# Antibody Fv variants against a bacterial Mrr domain protein

The target was a bacterial restriction endonuclease type IV Mrr domain-containing protein.

Target sequence: MSQYRKGYLFEKKTHSGVNEIISKFPELKSYGIESRGSKGAADIVFGIYNKKNKRRTWLGIQCKRGYVSMPEKKREVSAAMKNYGMVMFYCTPSKEKKTILEFYPDLEGWIKDWVKSLS

Starting Fv, numbered sequentially along each chain: VH: QVQLVQSGAEVKKPGSSVKVSCKASGYTFTDYNISWVRQAPGQGLEYLGIILVGPNVTNYNEKFKGRVTITADKSTSTAYMELSSLRSEDTAVYYCARLPFGEEPPFFSMDVWGQGTMVTVSS VL: DVVMTQSPLSLPVTLGQPASISCRSSQSLLKYFFFTALYWFQQRPGQSPRRLIYEVSNRASGVPDRFSGSGSGTDFTLKISRVEAEDVGVYYCMQTDHLPPTFGQGTKLEIK

Modelled complex:
Amino acid sequence: MSQYRKGYLFEKKTHSGVNEIISKFPELKSYGIESRGSKGAADIVFGIYNKKNKRRTWLGIQCKRGYVSMPEKKREVSAAMKNYGMVMFYCTPSKEKKTILEFYPDLEGWIKDWVKSLS
Amino acid sequence: QVQLVQSGAEVKKPGSSVKVSCKASGYTFTDYNISWVRQAPGQGLEYLGIILVGPNVTNYNEKFKGRVTITADKSTSTAYMELSSLRSEDTAVYYCARLPFGEEPPFFSMDVWGQGTMVTVSS
Amino acid sequence: DVVMTQSPLSLPVTLGQPASISCRSSQSLLKYFFFTALYWFQQRPGQSPRRLIYEVSNRASGVPDRFSGSGSGTDFTLKISRVEAEDVGVYYCMQTDHLPPTFGQGTKLEIK
């Protein structure tokens, strides 16, 4: 299986995994697209909308099957709102079990806090 | 009120390109997304692609891979669709449509449509 | 791609009578947990499409209550309780559950 095909399948798995996490929050509506034809911002972009308080934001997901250093992840995540208008996350396979997705920062925790926050 | 106003009809030769504009008014342009849909004479509707205006992210129908480019100019509240390497089967009315992000299902609900732009491709 | 199949493709109706249009998807529309991304559009002669129904059954603003939508899974229906002359046009269902979004072939409603 080619590296391109492996990357494509990981993006699809990531997209489904993000949808599953969002589904835990019934006050949210969302949609996501793979960033085809665009370069550099994120591999998948989700719009999320809170029906109760009418807040909305963009989540960017970088899908990485290989190693990315923590300093690089921290740098890109902290700059993403200024650079791209998005809250950025990295999605990687778990070291312990590669079929499990890990997010940096913690995606579910971030969403939980965002849902509770006021604008 | 909320409007999408498109550029005028175009007649093009095979192999050339066309760029259709879609000027939005009556709402905050970056709070909504824009998709492009076409309709060949006597035929149904066909999706071309979308731009997520806020983050400037695009997605294209793979049928048109490499031929369609969608952009947005936030300063003029205008979206553009460019189709290259035109063929006679690209003769159609091209529509832009606004997609809500918020109160209704976000993606592709297409609540407001432009008036359409006829593009005729002929020798 | 998800194929959306409409029936009938041509629908002559007597004024004041009900009309019903079927839309069937080749896959269940289950990707989103809290709604089904199924929409109906009306295109009157010479006009742009107009959204009638979103999320299966919700009428868009300004749409008369004689229009209703229903369905789930793969089978969806648009109903007009009493057809009026202004209802002449082509009706399209659309799904956005799976990319790319796809439309049905259209149903041409005519007054006979």
């Amino acid at each position: 299986m080619s590296q391109y095909r492996k990357g494509y399948l990981f993006e699809k798995k990531t997209h489904s995994g993000v949808n599953e996490i969002i589904s835990k929050f019934p006050e949210l509506k969302s949609y996501g697209i793979e960033s085809r034809g665009s370069k550099g911002a994120a591999d998948i972009v989700f719009g999320i909308y809170n029906k109760k308080n009418k807040r909305r934001t963009w989540l960017g997901i970088q899908c990485k099957r290989g190693y990315v250093s923590m300093p690089e992840k921290k740098r890109e995540v902290s700059a993403a709102m200024k650079n791209y208008g998005m809250v950025m996350f990295y999605c990687t396979p778990s070291k312990e079990k590669k079929t499990i997705l890990e997010f940096y920062p913690d995606l579910e925790g971030w969403i939980k806090d965002w849902v509770k926050s006021l604008s | 009120q909320v409007q999408l106003v498109q550029s005028g009809a175009e007649v093009k030769k095979p192999g050339s390109s066309v760029k259709v504009s879609c000027k939005a008014s009556g709402y905050t342009f970056t709070d909504y997304n824009i998709s492009w849909v076409r309709q060949a004479p006597g035929q149904g509707l066909e999706y071309l692609g979308i731009i997520l205006v806020g983050p400037n992210v695009t997605n294209y129908n793979e049928k048109f891979k490499g031929r369609v480019t969608i952009t947005a100019d936030k300063s003029t509240s205008t979206a553009y669709m460019e189709l290259s390497s035109l063929r006679s089967e690209d003769t159609a009315v091209y529509y832009c449509a606004r997609l809500p992000f918020g109160e209704e299902p976000p993606f592709f609900s297409m609540d407001v449509w432009g008036q359409g732009t006829m593009v005729t491709v002929s020798s | 791609d998800v194929v959306m199949t409409q029936s009938p493709l041509s629908l002559p109706v007597t004024l004041g009578q009900p009309a019903s249009i079927s839309c069937r998807s080749s896959q269940s529309l289950l990707k989103y947990f809290f709604f089904t991304a199924l929409y109906w559009f009306q295109q009157r002669p010479g006009q742009s499409p107009r959204r009638l129904i979103y999320e299966v059954s919700n009428r868009a603003s300004g749409v008369p209550d004689r229009f209703s939508g229903s369905g789930s899974g793969t089978d969806f229906t648009l109903k007009i309780s009493r057809v009026e002359a202004e209802d002449v046009g082509v009706y399209y269902c659309m799904q956005t559950d799976h990319l790319p979004p796809t439309f049905g072939q259209g149903t041409k409603l005519e007054i006979k």

All structures and effects came from comparing computationally predicted complexes, and none was measured.

## VH p.Phe101Asp

VH p.Phe101Asp gave a poorer predicted binder than the starting design, which remained the incumbent. In CDR-H3, the phenylalanine had rested against target Gly47, Ile48, Arg56 and Trp58, its backbone hydrogen-bonded to Arg56. The candidate could not be placed reliably, but a short, charged side chain probably made a poor substitute for a ring on this largely nonpolar patch.

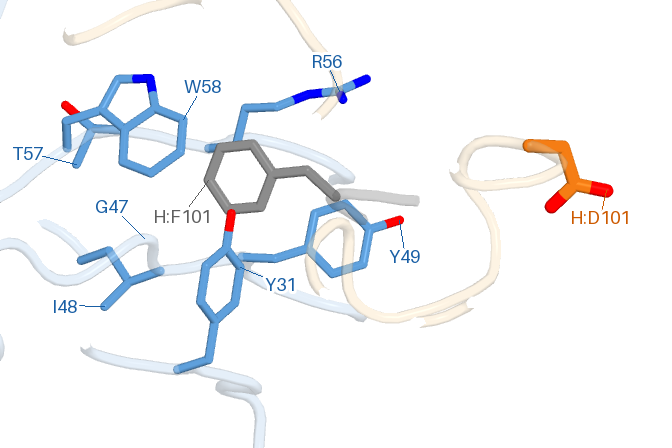
VH p.Phe101Asp overlaid on the earlier pose, with the old side chain gray, the new one orange, and target residues including Gly47, Ile48, Arg56 and Trp58 blue. Each close-up shows one of several predicted models, with close polar atoms joined by dashes; the text goes by what most predictions agree on, which may be fewer bonds.

## VL p.Thr96Ala

VL p.Thr96Ala was predicted to stabilize the complex and was carried forward. The CDR-L3 threonine had made no consistent contact, whereas the alanine's backbone hydrogen-bonded to target Tyr31. The smaller side chain may have let the main chain settle within reach of the tyrosine.

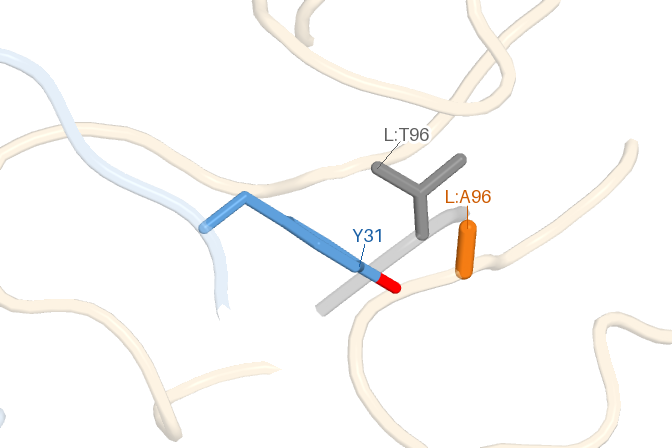
VL p.Thr96Ala beside target Tyr31.

## VH p.Pro106Phe

With VH p.Pro106Phe, the candidate was a better predicted binder and became the incumbent. The CDR-H3 proline had only grazed target Lys29, while phenylalanine lay across Lys29, Ser30, Tyr31 and Tyr49. Covering these strand residues with a broad ring apparently outweighed a lost contact between VH Phe108 and target Ile33.

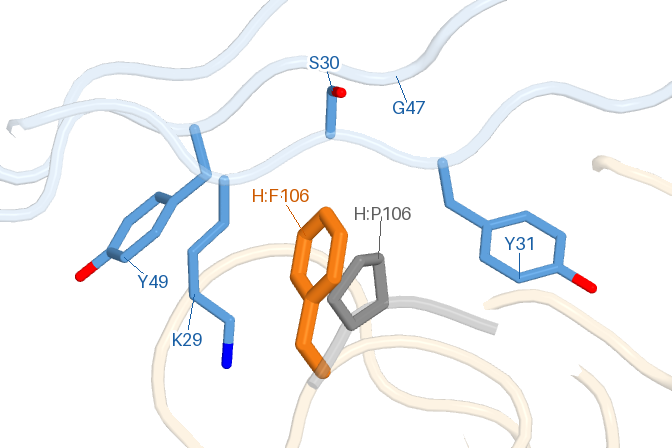
VH p.Pro106Phe with target Lys29, Ser30, Tyr31 and Tyr49.

## VH p.Asn59Ala

VH p.Asn59Ala was predicted to destabilize the complex severely and was dropped. Alanine kept this CDR-H2 position against target Ile33 but lacked the amide that had hydrogen-bonded to the backbone of target Glu34. Contacts with target Gly37, Tyr49 and His15 also disappeared elsewhere, suggesting that the bond helped to align the wider interface.

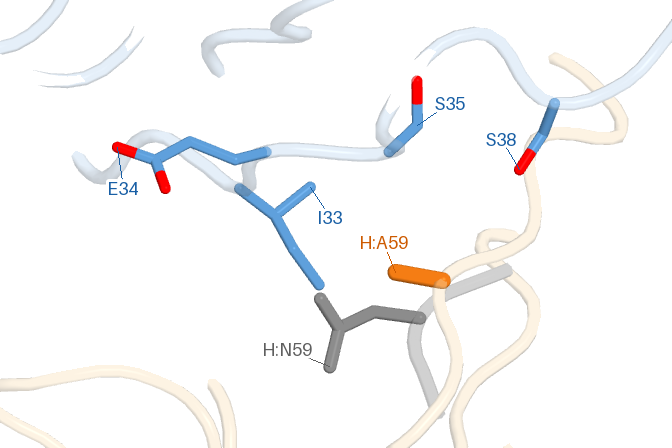
VH p.Asn59Ala near target Ile33 and Glu34.

## VH p.Thr58Ser

The candidate carrying VH p.Thr58Ser was a poorer predicted binder, so the incumbent stood. In CDR-H2, threonine had hydrogen-bonded to target Ser38 through both backbone and side chain. Serine kept only the first bond, although it added one between its backbone and that of target Arg36. That gain seemingly failed to offset the missing bond and reduced packing elsewhere on target Trp58 and Tyr49.

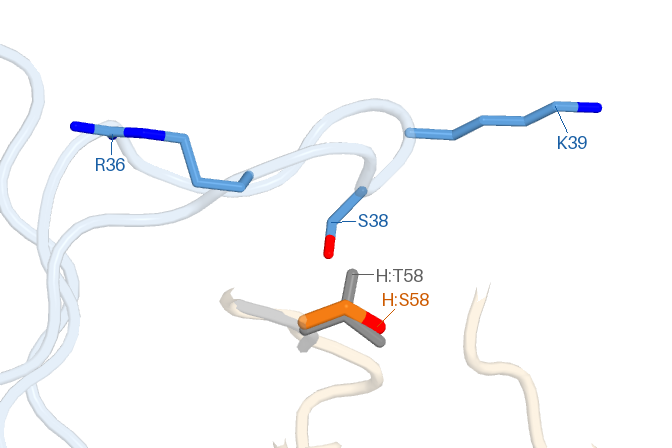
VH p.Thr58Ser with target Arg36, Ser38 and Lys39.

## VL p.Tyr32Arg

Predicted to destabilize the complex, VL p.Tyr32Arg was not kept. The CDR-L1 tyrosine had packed against target Asn19 and Tyr31 and hydrogen-bonded to His15 and the Gly32 backbone, bridging a helix and a strand. Arginine merely brushed Tyr31, and its neighbours lost contacts with the helix. A flexible, charged chain probably could not reproduce the ring's fit.

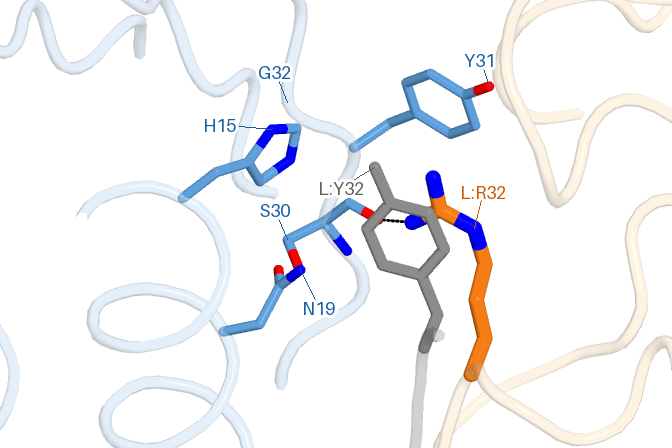
VL p.Tyr32Arg among target His15, Asn19, Tyr31 and Gly32.

## VH p.Leu52Ala

VH p.Leu52Ala produced a far poorer predicted binder and was discarded. The CDR-H2 leucine had sat on a hydrophobic cluster of target Ile33, Val45 and Trp58. No dependable binding arrangement emerged for the candidate, but alanine's methyl group was presumably too small to cover that surface.

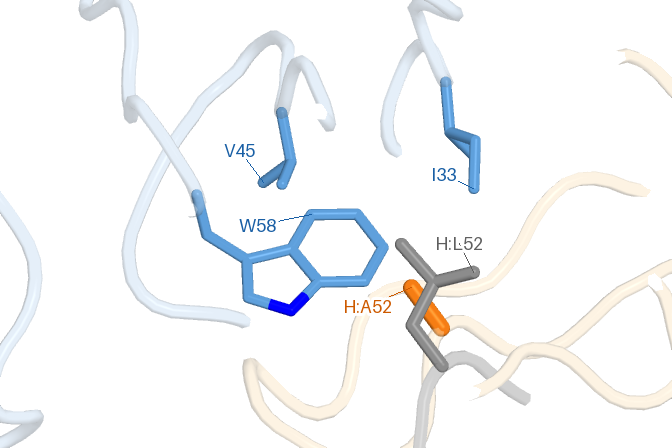
VH p.Leu52Ala facing target Ile33, Val45 and Trp58.

## VL p.Phe33Ile

Predicted binding was essentially unchanged by VL p.Phe33Ile, and the incumbent stayed. The CDR-L1 phenylalanine had touched target Asn19, Glu20 and Ser23, whereas isoleucine reached only Ser23. VL Tyr32 also lost its hydrogen bond to target His15, so neither that bond nor the ring's extra reach appeared essential.

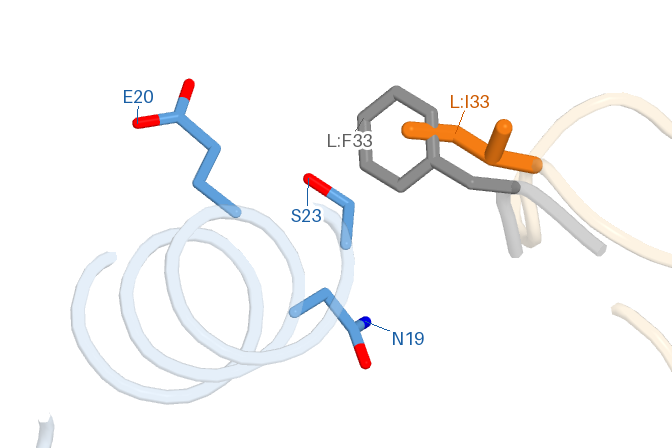
VL p.Phe33Ile alongside target Asn19, Glu20 and Ser23.

## VH p.Gly102Ala and VL p.Phe34Ile

Together, VH p.Gly102Ala and VL p.Phe34Ile were predicted to destabilize the complex greatly, and neither was kept. In CDR-H3, alanine pressed on target Tyr49 and Arg56, which glycine had only skimmed, and its backbone hydrogen-bonded to Tyr49. In CDR-L1, isoleucine met target Lys29 instead of Ser23 and Pro26.

VH Phe101 gained contact with target Thr57 but lost its backbone bond to Arg56, and VL Tyr32 lost its bonds to target His15 and Gly32. Those losses may have driven the result, which could not be assigned to either mutation alone.

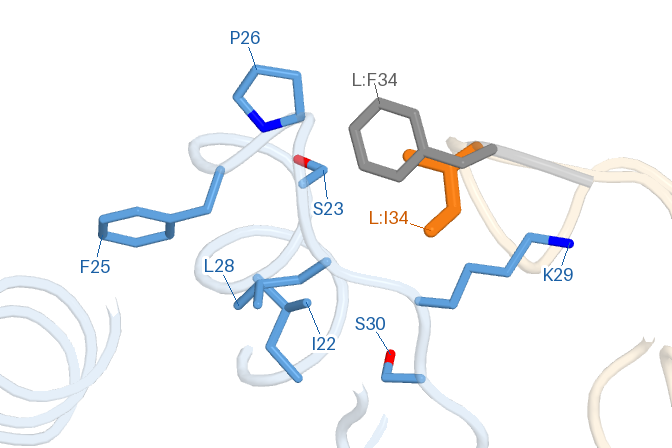
VL p.Phe34Ile with target Ser23, Pro26 and Lys29.

## VH p.Glu103Asp

VH p.Glu103Asp made a comparable predicted binder and was not adopted. Like glutamate, the CDR-H3 aspartate lay against target Tyr49, and it added a salt bridge and a backbone hydrogen bond to Lys29. VL Phe33 meanwhile lost touch with target Glu20. The cost of stripping water from the paired charges may have cancelled their attraction.

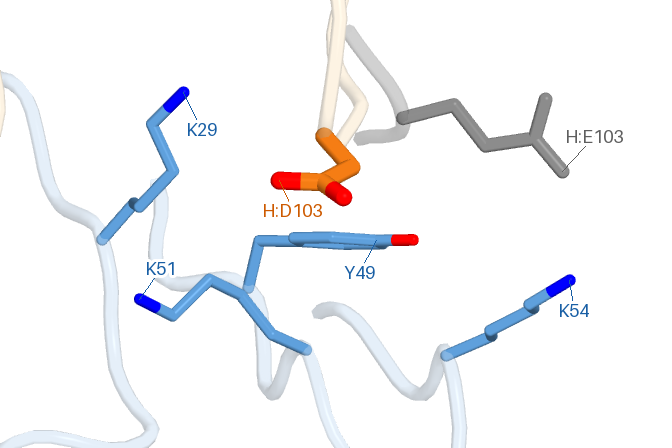
VH p.Glu103Asp near target Lys29 and Tyr49.

## VL p.Phe33Lys and VL p.Phe34Ser

Combining VL p.Phe33Lys with VL p.Phe34Ser yielded a better predicted binder, the new incumbent. Lysine kept the contact with target Ser23 but not Asn19 or Glu20, while serine gave up target Ser23 and Pro26 for a light touch on Leu28 and Lys29. VL Tyr32 lost contact with target His15 and Asn19, and VH Ile50 gained contact with target Ile33.

These mostly reduced contacts did not readily explain the gain. Polar residues may have suited this part of CDR-L1 better than adjacent bulky rings, but neither mutation was tested alone.

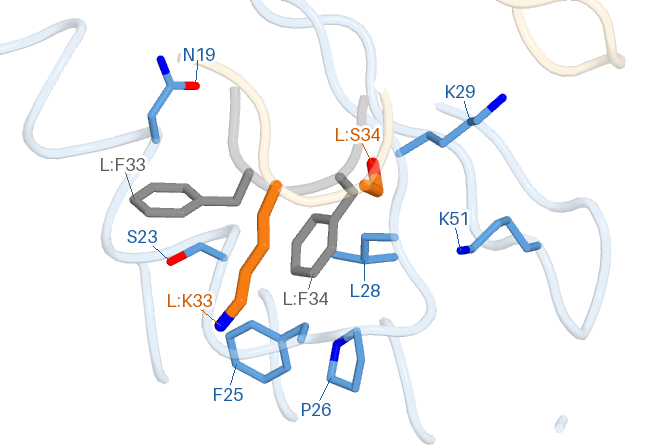
VL p.Phe33Lys and VL p.Phe34Ser with target Asn19, Ser23, Pro26, Leu28 and Lys29.

## VL p.Lys33Ser

VL p.Lys33Ser was predicted neither to stabilize nor to destabilize the complex appreciably, so lysine stayed. Contact with target Ser23 became marginal, and VH Val57 no longer met target Ser35. Like the earlier isoleucine, serine suggested that this position tolerated quite different side chains.

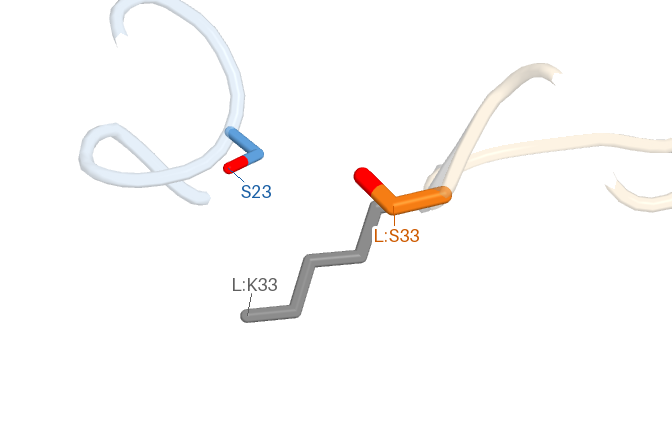
VL p.Lys33Ser beside target Ser23.

## VL p.Ser34Asp

A much poorer predicted binder resulted from VL p.Ser34Asp, and serine was retained. Serine had lightly touched target Leu28 and Lys29, whereas aspartate grazed only Leu28 and formed no salt bridge with the lysine. VL Leu99 also lost contact with target Tyr31. Such small changes left the size of the effect unexplained, although an unpaired charge at the interface could have been costly.

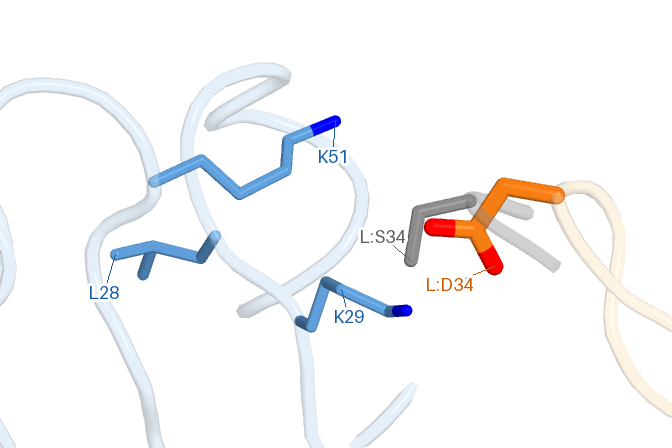
VL p.Ser34Asp near target Leu28, Lys29 and Lys51.

## VH p.Gly102Ile

VH p.Gly102Ile was predicted to destabilize the complex and was set aside. The incumbent's glycine made a backbone hydrogen bond to target Tyr49, which isoleucine traded for packing against Arg56. VH Glu62 gained a salt bridge to target Arg36, but VH Phe101 lost its contact with target Ile48 and its backbone bond to Arg56. That bond had also vanished in the candidate with alanine here, suggesting that a side chain at this position disturbed its neighbour.

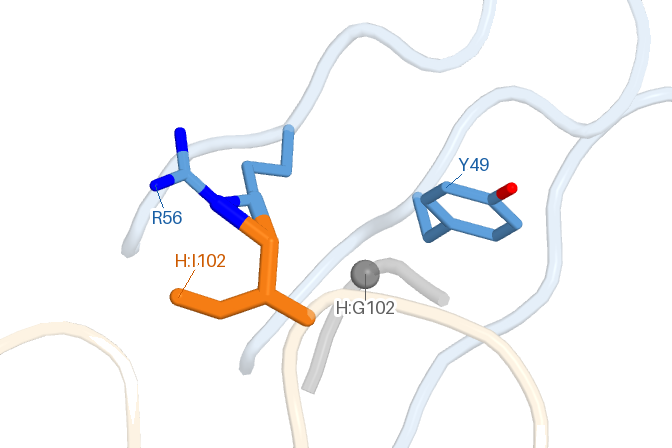
VH p.Gly102Ile with target Tyr49 and Arg56.

## VH p.Pro105Gly

The VH p.Pro105Gly candidate was a better predicted binder and replaced the incumbent. Neither residue made a lasting contact with the target, so the effect was probably indirect. VH Phe108 regained target Ile33 and VL Tyr32 regained target His15 and Asn19, although VL Leu99 lost target Tyr31. Removing proline's backbone constraint may have helped CDR-H3 to seat its aromatic residues.

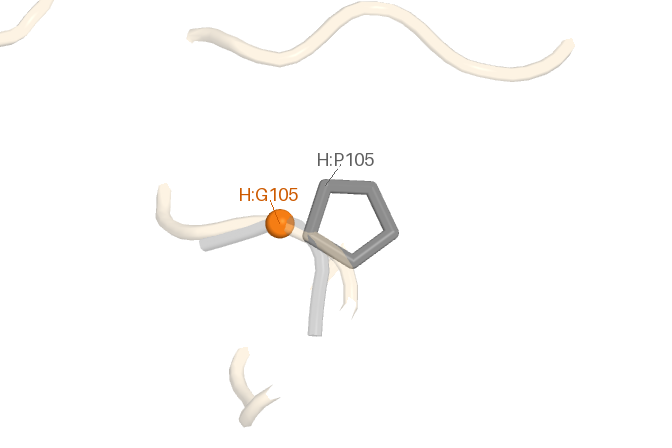
VH p.Pro105Gly, with no target residue close enough to be shown.

## Final design and what the target favored

The best design combined VH p.Pro105Gly and p.Pro106Phe with VL p.Phe33Lys, p.Phe34Ser and p.Thr96Ala. It was a far better predicted binder than the start, and its interface was modelled with confidence.

Final Fv: VH: QVQLVQSGAEVKKPGSSVKVSCKASGYTFTDYNISWVRQAPGQGLEYLGIILVGPNVTNYNEKFKGRVTITADKSTSTAYMELSSLRSEDTAVYYCARLPFGEEGFFFSMDVWGQGTMVTVSS VL: DVVMTQSPLSLPVTLGQPASISCRSSQSLLKYKSFTALYWFQQRPGQSPRRLIYEVSNRASGVPDRFSGSGSGTDFTLKISRVEAEDVGVYYCMQADHLPPTFGQGTKLEIK

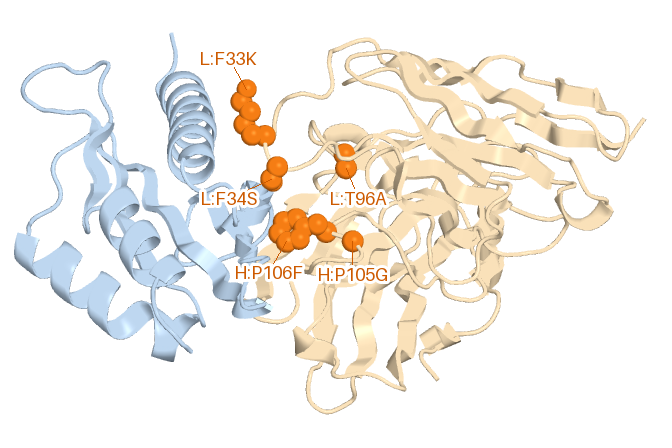
The final complex, with the target pale blue, the Fv pale orange and side chains that differ from the start as orange spheres.

The predictions favored large nonpolar side chains over the target's strands: VH Leu52 on Ile33, Val45 and Trp58, VH Phe101 on Gly47, Ile48, Arg56 and Trp58, and VH Phe106 on Lys29 to Tyr31 and Tyr49. VH Phe107 and Phe108 extended this cover but were never varied.

Around that core, they favored well-placed hydrogen bonds, from VH Asn59 to the target's Glu34 backbone, VH Thr58 to its Arg36 to Ser38 loop, and VL Tyr32 to its Gly32 backbone. Small residues were preferred at VH Gly102, VH Gly105 and VL Ala96, as was a polar pair at VL positions 33 and 34, of which 33 was the more tolerant.

The predictions argued against shrinking VH Leu52, Thr58 or Asn59, adding bulk at VH Gly102, or placing aspartate at VH 101 or VL 34 or arginine at VL 32. Neither candidate that added a salt bridge, to target Lys29 or Arg36, was a better predicted binder.